Engineer: A glutamate sits among largely nonpolar strand residues on our target, a thioesterase domain-containing protein from a Dehalococcoidia bacterium.

The target sequence is: MTVPDLETWRAGWDAPDQQRLGVRPVTIAPSYAAVAIDLPYGDERDGDPLFATSALTYVADVVALSAVRAHLDEERELPNGTMSLHLDFIEAPTTTVTVEARVVAQNESEALVDLIGCEAGGRMVLRGLASFSVRQKTPVGAK

The starting nanobody is: QVQLQESGGGLVQPGGSLRLSCAASGTIVRNVPMGWYRQAPGKERELVASIYVLGYIKYAESVEGRFTISRDNVKNTLYLQMNSLKPEDTAMYYCRDETSDSWGQGTQVTVSS

Co-folded model of the target and the binder:
């Protein structure tokens, strides 16, 4: 199981799209990741509630993948893509949302990830579940 | 607005135990990342333990195995059970709501050698 150094992982969250969306890393650990996203988008008013839903969907997928990568044994396993993403948008966000992901189960072909998004004060705006395909690596030197 | 009130600090002998409590209002303890921090005189405030909404718990290396963070949703309260206390655990202990960046006033823990 390989968990990146927190500062290294945080530094990797500087892509232009992540900066434009206001996404920033919070923490990474075995089987777990958290990021924050600043919502709703500002008075530019391109920040239609629909767009906030799309941004939360993006964040949920990438934070879930981060938790899966921090869960898998990189010597033996590879993530092989998102299989499903089921999200409930409980309330419209009014401020920064922290989205957490935790791997809750795995077998040889898939990993299941629990998701939650809350604002300050504990107001829940998102909950969900994702599954990721997992592929077993062929050991180096094996036929 | 978030209000956090620590209690349970005090004087204790090395090897003793204390349980700190942090009663919260204006936030739902189970729905936000919460943490315990400490500050010894002349030192920077440092993380002791944190608990995230989905149950991930992080401890400072110096307290792992001795301290246990937990929360009680009914009482909306965060706890820190501190066992096998050492003189180097002497500090002011603070509760924090990580999302709102809100702090309590602190409770003093003193472990006399």
């Amino acid at each position: 199981m390989t968990v990146p150094d927190l500062e290294t992982w945080r530094a990797g969250w500087d892509a232009p799209d992540q900066q434009r969306l206001g996404v920033r890393p919070v923490t990474i650990a075995p089987s777990y990741a958290a990021v924050a996203i600043d919502l709703p988008y500002g008075d530019e008013r391109d920040g239609d509630p629909l767009f906030a839903t799309s941004a939360l969907t993006y964040v949920a997928d990438v934070v879930a993948l981060s938790a899966v990568r921090a869960h898998l044994d990189e010597e033996r396993e590879l993530p092989n893509g998102t299989m499903s993403l089921h999200l409930d948008f409980i309330e419209a966000p009014t401020t920064t949302v922290t989205v957490e992901a935790r791997v809750v189960a795995q077998n040889e072909s898939e990993a299941l990830v629990d998701l939650i998004g809350c604002e300050a004060g504990g107001r829940m705006v998102l909950r969900g579940l994702a599954s990721f395909s997992v592929r077993q690596k062929t050991p180096v030197g094996a036929k | 607005q978030v209000q956090l009130q620590e209690s349970g600090g005090g004087l204790v002998q090395p090897g003793g135990s204390l349980r700190l409590s942090c009663a919260a209002s204006g936030t739902i303890v189970r729905n936000v990342p919460m943490g315990w921090y400490r500050q010894a005189p002349g030192k920077e405030r440092e993380l002791v333990a944190s608990i995230y909404v989905l149950g991930y718990i992080k401890y400072a290396e110096s307290v792992e195995g001795r301290f246990t963070i937990s929360r009680d949703n009914v009482k909306n309260t965060l706890y820190l059970q501190m066992n096998s206390l050492k003189p180097e655990d002497t500090a002011m202990y603070y509760c924090r709501d990580e999302t709102s960046d809100s702090w309590g006033q602190g409770t003093q823990v003193t472990v006399s050698s």

How are swaps judged?

Analyst: Every structure and outcome is computed, not measured, with each effect drawn from a comparison of predicted interfaces. The parent sequence is the best design so far, and numbering is sequential along each chain, with no antibody scheme.

Engineer: In the binder's CDR1, Thr27 rests against target Gly121. Does T27Q leave binding increased, decreased or unchanged?

Analyst: Decreased, by prediction. Glutamine still reaches Gly121, and binder Val32 joins it, but binder Ile28 loses contact with target Gly122. The longer side chain may shift the loop.

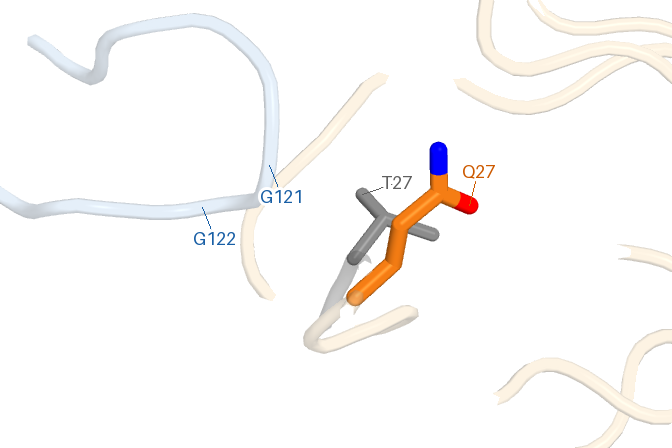
T27Q beside target Gly121 and Gly122, with the old side chain gray, the new one orange and target residues blue. Throughout, dashed lines are the polar contacts of just the one model drawn; some don't hold up in repeat predictions, and the text doesn't count them.

Engineer: Binder Asn31 touches target Cys118 and hydrogen-bonds to the Gly122 backbone, while Tyr56 in CDR2 lies on target Ala29 and Tyr32. Which binds more tightly, the variant with N31D and Y56I or the parent sequence?

Analyst: The parent sequence, by a wide predicted margin. The variant has no reliable pose, so the contacts cannot say which swap is responsible.

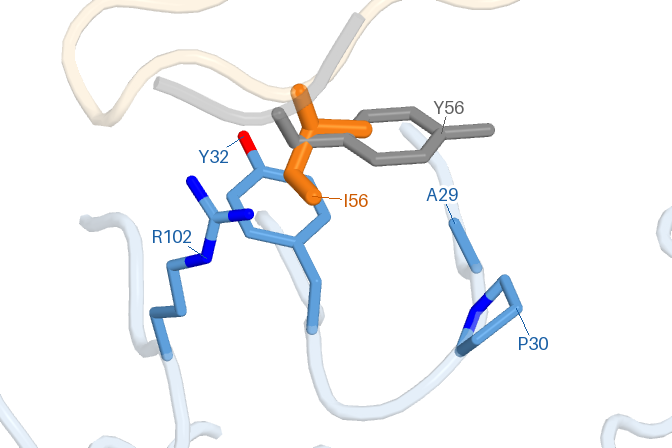
Y56I with target Ala29, Pro30, Tyr32 and Arg102.

Engineer: Leu54 in CDR2 nestles among target Glu100, Ala101, Arg102, Asp114, Leu115 and Ile116, and Thr99 in CDR3 touches target Ala120. Assume L54W and T99R are introduced. Is binding predicted to drop?

Analyst: Yes, steeply, and the binder cannot be placed with confidence. Tryptophan may be too bulky, or arginine may fit poorly.

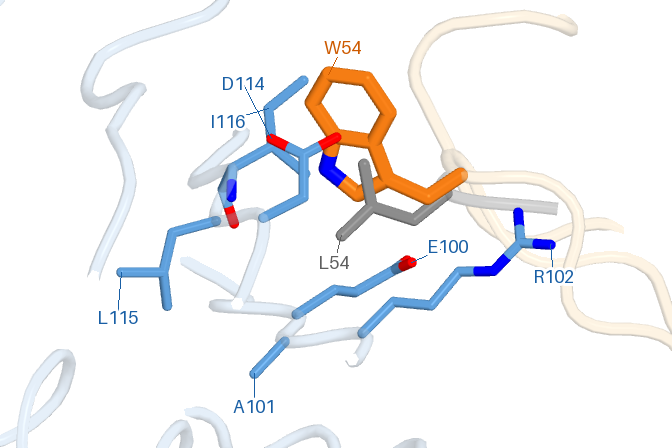
L54W laid onto the earlier design's pose, near target Glu100, Arg102 and Ile116.

Engineer: Tyr52 in CDR2 contacts target Thr27, Tyr32 and Glu100. How would you classify Y52F?

Analyst: Predicted binding increases, and Y52F enters the parent sequence. Phenylalanine keeps those contacts and adds target Val26 and Ala34, while binder Tyr56 gains target Thr27. This partly nonpolar patch probably prefers a ring without a hydroxyl.

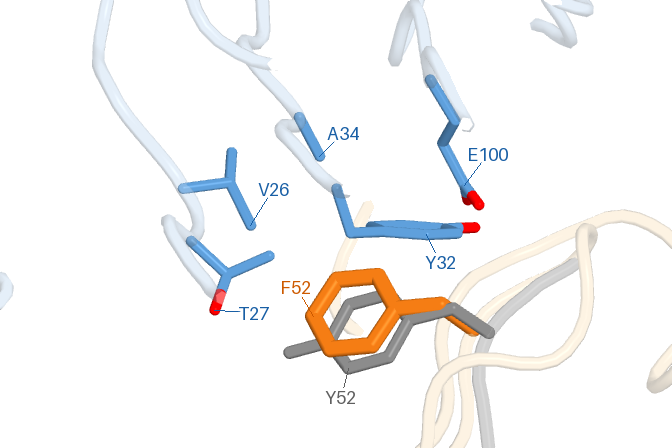
Y52F among target Val26, Thr27, Tyr32, Ala34 and Glu100.

Engineer: Glu98 in CDR3 has no lasting contact with the target. Which binds more tightly, the E98Y variant or the parent sequence?

Analyst: The variant is predicted to, so E98Y is kept. The ring meets target Val26, and its backbone hydrogen-bonds to target Arg24. Binder Pro33 also reaches target Glu100, which loses its bond to the binder's Leu54 backbone. The gain plausibly comes from turning an idle position into a packing surface.

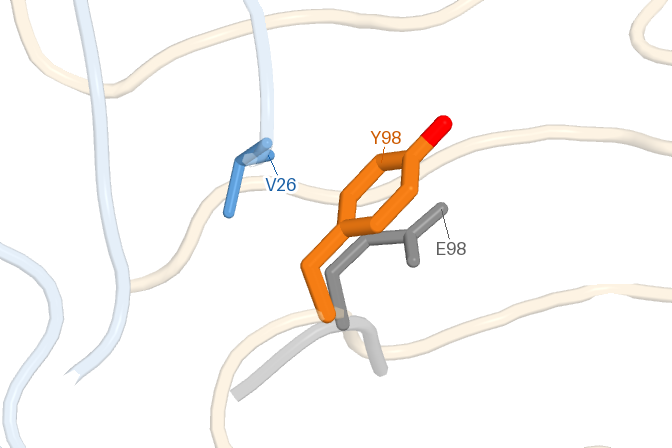
E98Y beside target Val26.

Engineer: Binder Leu54 now also touches target Tyr32. Binder Thr99 contacts target Thr96, Thr98, Glu119 and Ala120, with hydrogen bonds to Thr98 and, through its backbone, Arg24. With L54I and T99I, is binding predicted to drop?

Analyst: Yes, sharply, and no dependable pose emerges. Branching near the backbone may fit badly at 54, and isoleucine at 99 lacks threonine's hydrogen-bonding hydroxyl. Either could matter.

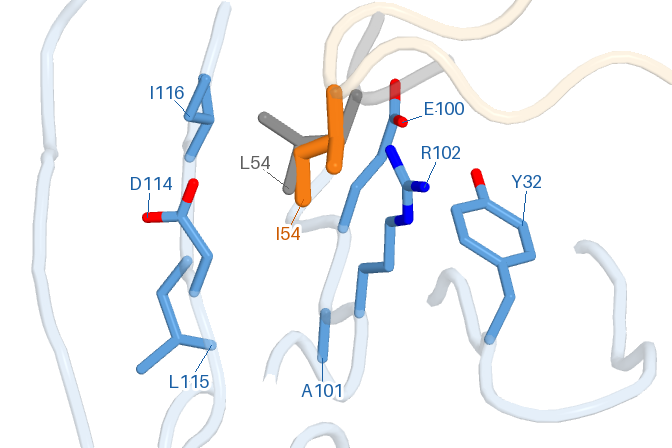
L54I with target Tyr32, Glu100, Arg102 and Ile116.

Engineer: Ile28 in CDR1 leans on target Gly122 and shares a backbone-to-backbone hydrogen bond with Gly121. Is binding increased, decreased or unchanged by I28T?

Analyst: Essentially unchanged in the prediction, and the parent sequence stays. Threonine keeps the hydrogen bond but loses the packing, suggesting that the backbone matters more here.

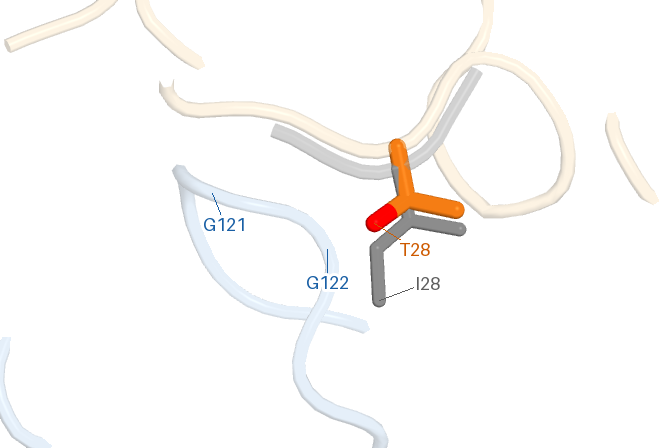
I28T beside target Gly121 and Gly122.

Engineer: Binder Asn31 still touches target Cys118 and bonds to the Gly122 backbone. Between N31E and the parent sequence, which binds more tightly?

Analyst: The parent sequence is predicted to, by far. Glutamate touches Gly122 but loses the hydrogen bond and Cys118, and other contacts shift. It is longer than asparagine and has no side-chain hydrogen-bond donor, which likely makes it a poor partner for this loop.

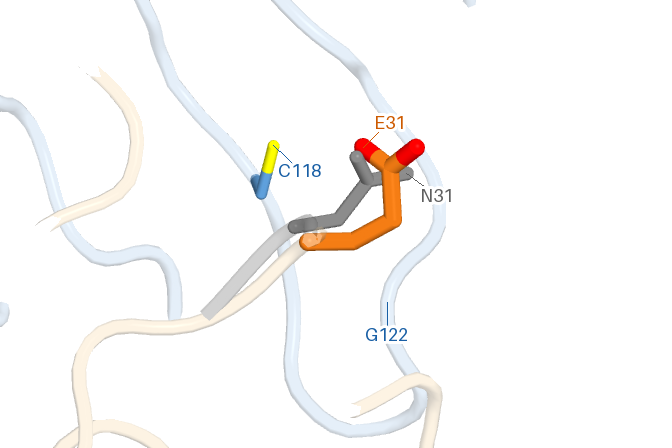
N31E with target Cys118 and Gly122.

Engineer: In CDR1, Gly26 only grazes target Gly121, and Val32 just brushes target Glu119 and Gly122. Suppose G26S and V32L go in. Is binding predicted to drop?

Analyst: No, it is predicted to rise, and both are carried forward. Ser26 remains peripheral, while Leu32 settles against Gly121. Binder Thr99 gains target Val97 and binder Asp101 gains target Arg24, though binder Pro33 leaves target Glu100. Leucine's reach may help, but neither swap can take the credit alone.

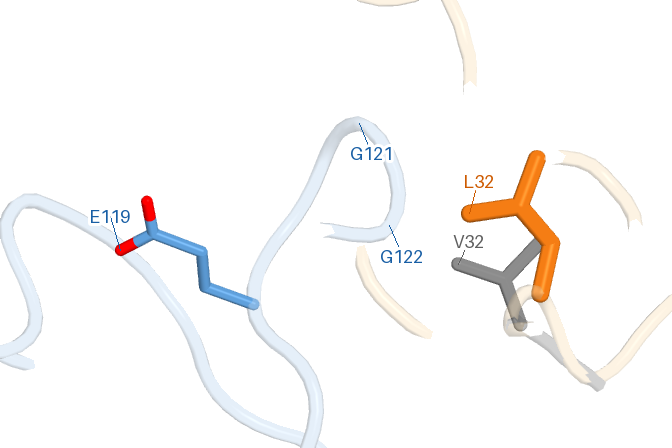
V32L near target Glu119, Gly121 and Gly122.

Engineer: Binder Phe52 sits against target Val26, Thr27, Tyr32, Ala34 and Glu100. How do you classify the reversal, F52Y?

Analyst: Modelled binding decreases, so phenylalanine stays. Tyrosine touches the same residues, with small shifts elsewhere, so the contacts do not explain the loss. A cost for partly burying the hydroxyl would fit both directions of this swap.

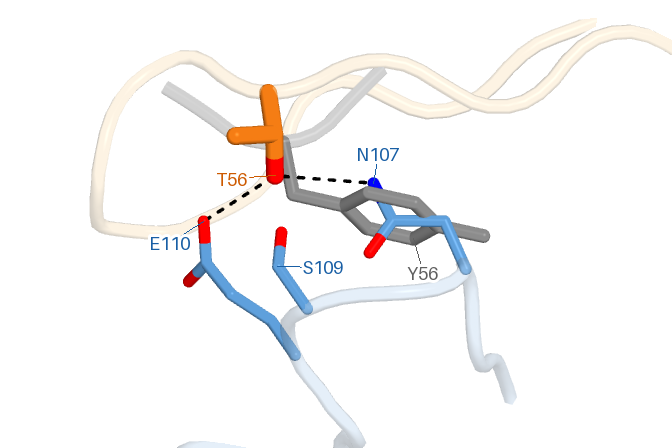
F52Y among target Val26, Thr27, Tyr32, Ala34 and Glu100.

Engineer: Binder Tyr56 covers target Ala29 and Tyr32. Which holds the target more tightly, the Y56T variant or the parent sequence?

Analyst: The prediction strongly favors the parent sequence. The variant docks differently, with Thr56 hydrogen-bonding to target Asn107 and Glu110. Threonine is probably too short and polar to hold the original patch.

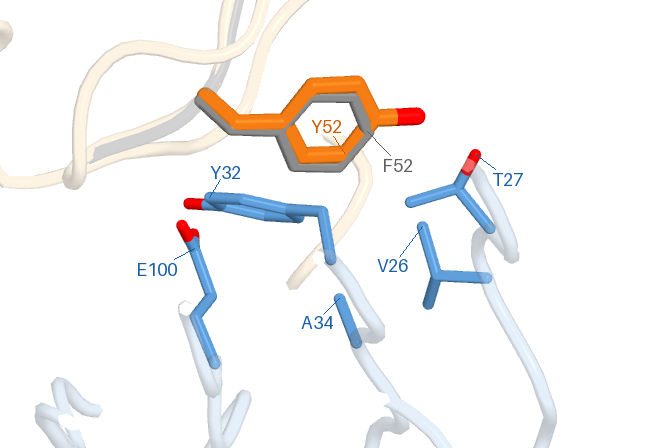
Y56T with the old binder laid onto the new pose, near target Asn107, Ser109 and Glu110.

Engineer: Assume Y56K replaces that same ring over target Ala29 and Tyr32. Is binding expected to drop?

Analyst: Yes, a large drop is expected, with no trustworthy pose. Lysine has length, but its charge may be unwelcome on this patch, near target Arg102.

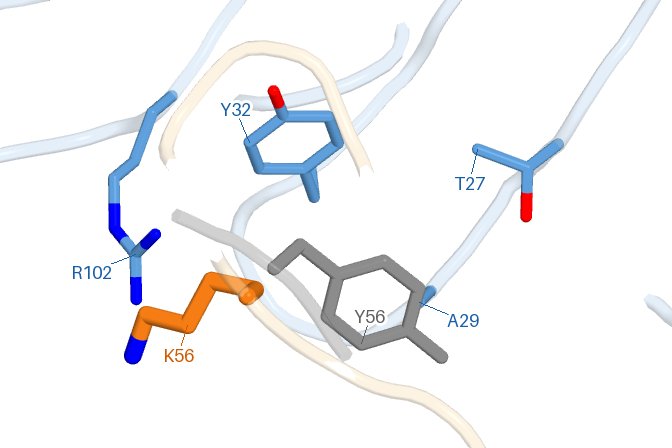
Y56K laid onto the earlier design's pose, with target Thr27, Ala29, Tyr32 and Arg102.

Engineer: Val53 in CDR2 contacts target Glu100 and Ile116, and its backbone bonds to that glutamate. Does V53N increase binding, decrease it or leave it unchanged?

Analyst: Predicted binding decreases greatly. Asparagine keeps those contacts and even adds a hydrogen bond to Glu100. Presumably that bond cannot repay the cost of stripping water from an amide beside Ile116.

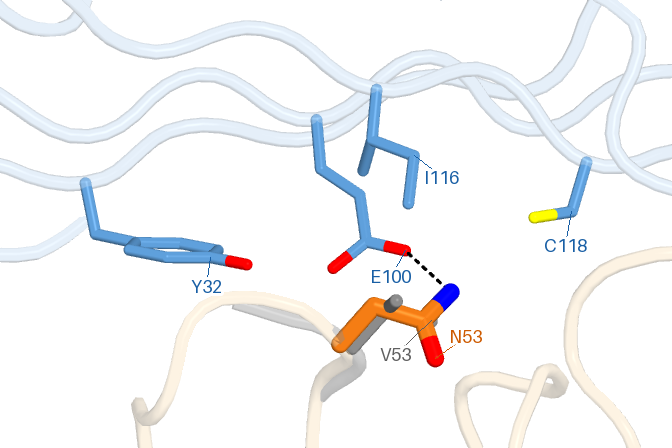
V53N with target Tyr32, Glu100, Ile116 and Cys118.

Engineer: Binder Leu54 lies among target Tyr32, Glu100 to Arg102 and Asp114 to Ile116. Compare L54T with the parent sequence: which binds more tightly?

Analyst: The parent sequence, by a large computed margin. The variant finds no convincing placement. This swap isolates position 54, and suggests that a small polar residue cannot replace leucine's nonpolar reach across the strands.

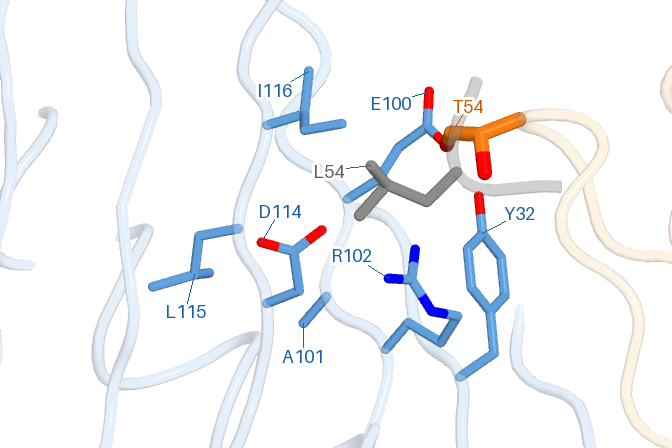
L54T with target Tyr32, Glu100, Arg102 and Ile116.

Engineer: Binder Leu32 touches target Gly121, and Ser100 in CDR3 skims target Ala120. If L32I and S100R are introduced, is binding predicted to drop?

Analyst: No, it is predicted to stay about level, and neither is kept. Ile32 touches Gly121 and Gly122, and Arg100 rests on Ala120, but binder Thr99 loses packing against target Val97, Thr98 and Glu119. Gains and losses may cancel.

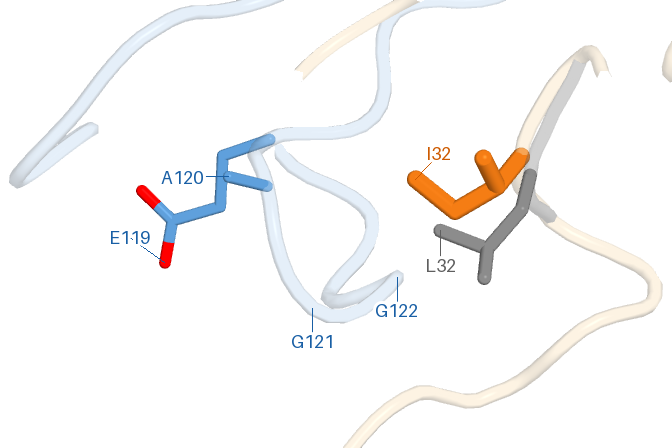
L32I beside target Glu119, Ala120, Gly121 and Gly122.

Engineer: Y56M replaces the binder's tyrosine over target Ala29 and Tyr32. Is binding increased, decreased or unchanged?

Analyst: About unchanged, as modelled, so tyrosine stays. Methionine keeps both contacts, while binder Lys58 hydrogen-bonds to target Thr27 and the binder's Leu54 backbone to target Glu100. A sizeable, uncharged side chain seems sufficient, even without a ring.

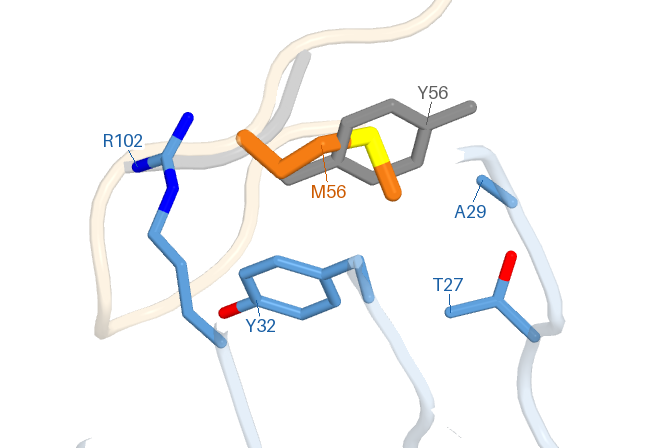
Y56M with target Thr27, Ala29, Tyr32 and Arg102.

Engineer: Which design comes out best overall?

Analyst: The one carrying G26S, V32L, Y52F and E98Y. It has a confidently modelled interface and is predicted to bind far better than the start.

Its sequence is: QVQLQESGGGLVQPGGSLRLSCAASSTIVRNLPMGWYRQAPGKERELVASIFVLGYIKYAESVEGRFTISRDNVKNTLYLQMNSLKPEDTAMYYCRDYTSDSWGQGTQVTVSS

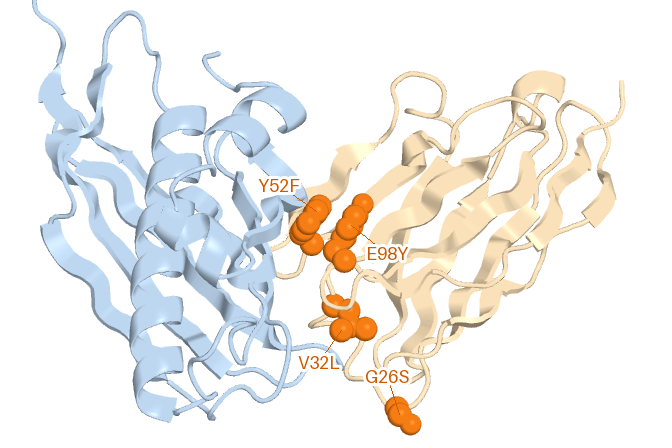
The whole final complex, with the target pale blue, the binder pale orange and side chains that differ from the start as orange spheres.

Engineer: So what does this target want from a binder?

Analyst: The predictions favor a largely nonpolar CDR2 against the strands: phenylalanine at 52, valine at 53, leucine at 54, and tyrosine or methionine at 56. The binder's backbone supplies the hydrogen bonds to target Glu100 and Arg102.

At the target's glycine loop, they favor binder Asn31, the backbone bond from position 28, and Ser26 with Leu32 as a pair. In CDR3, they favor Tyr98 against target Val26, with Thr99 bonding to target Thr98, although no variant isolates position 99.

They argue against glutamine at binder position 27, glutamate at 31, a ring hydroxyl at 52, small polar residues at 53 or 54, and threonine or lysine at 56.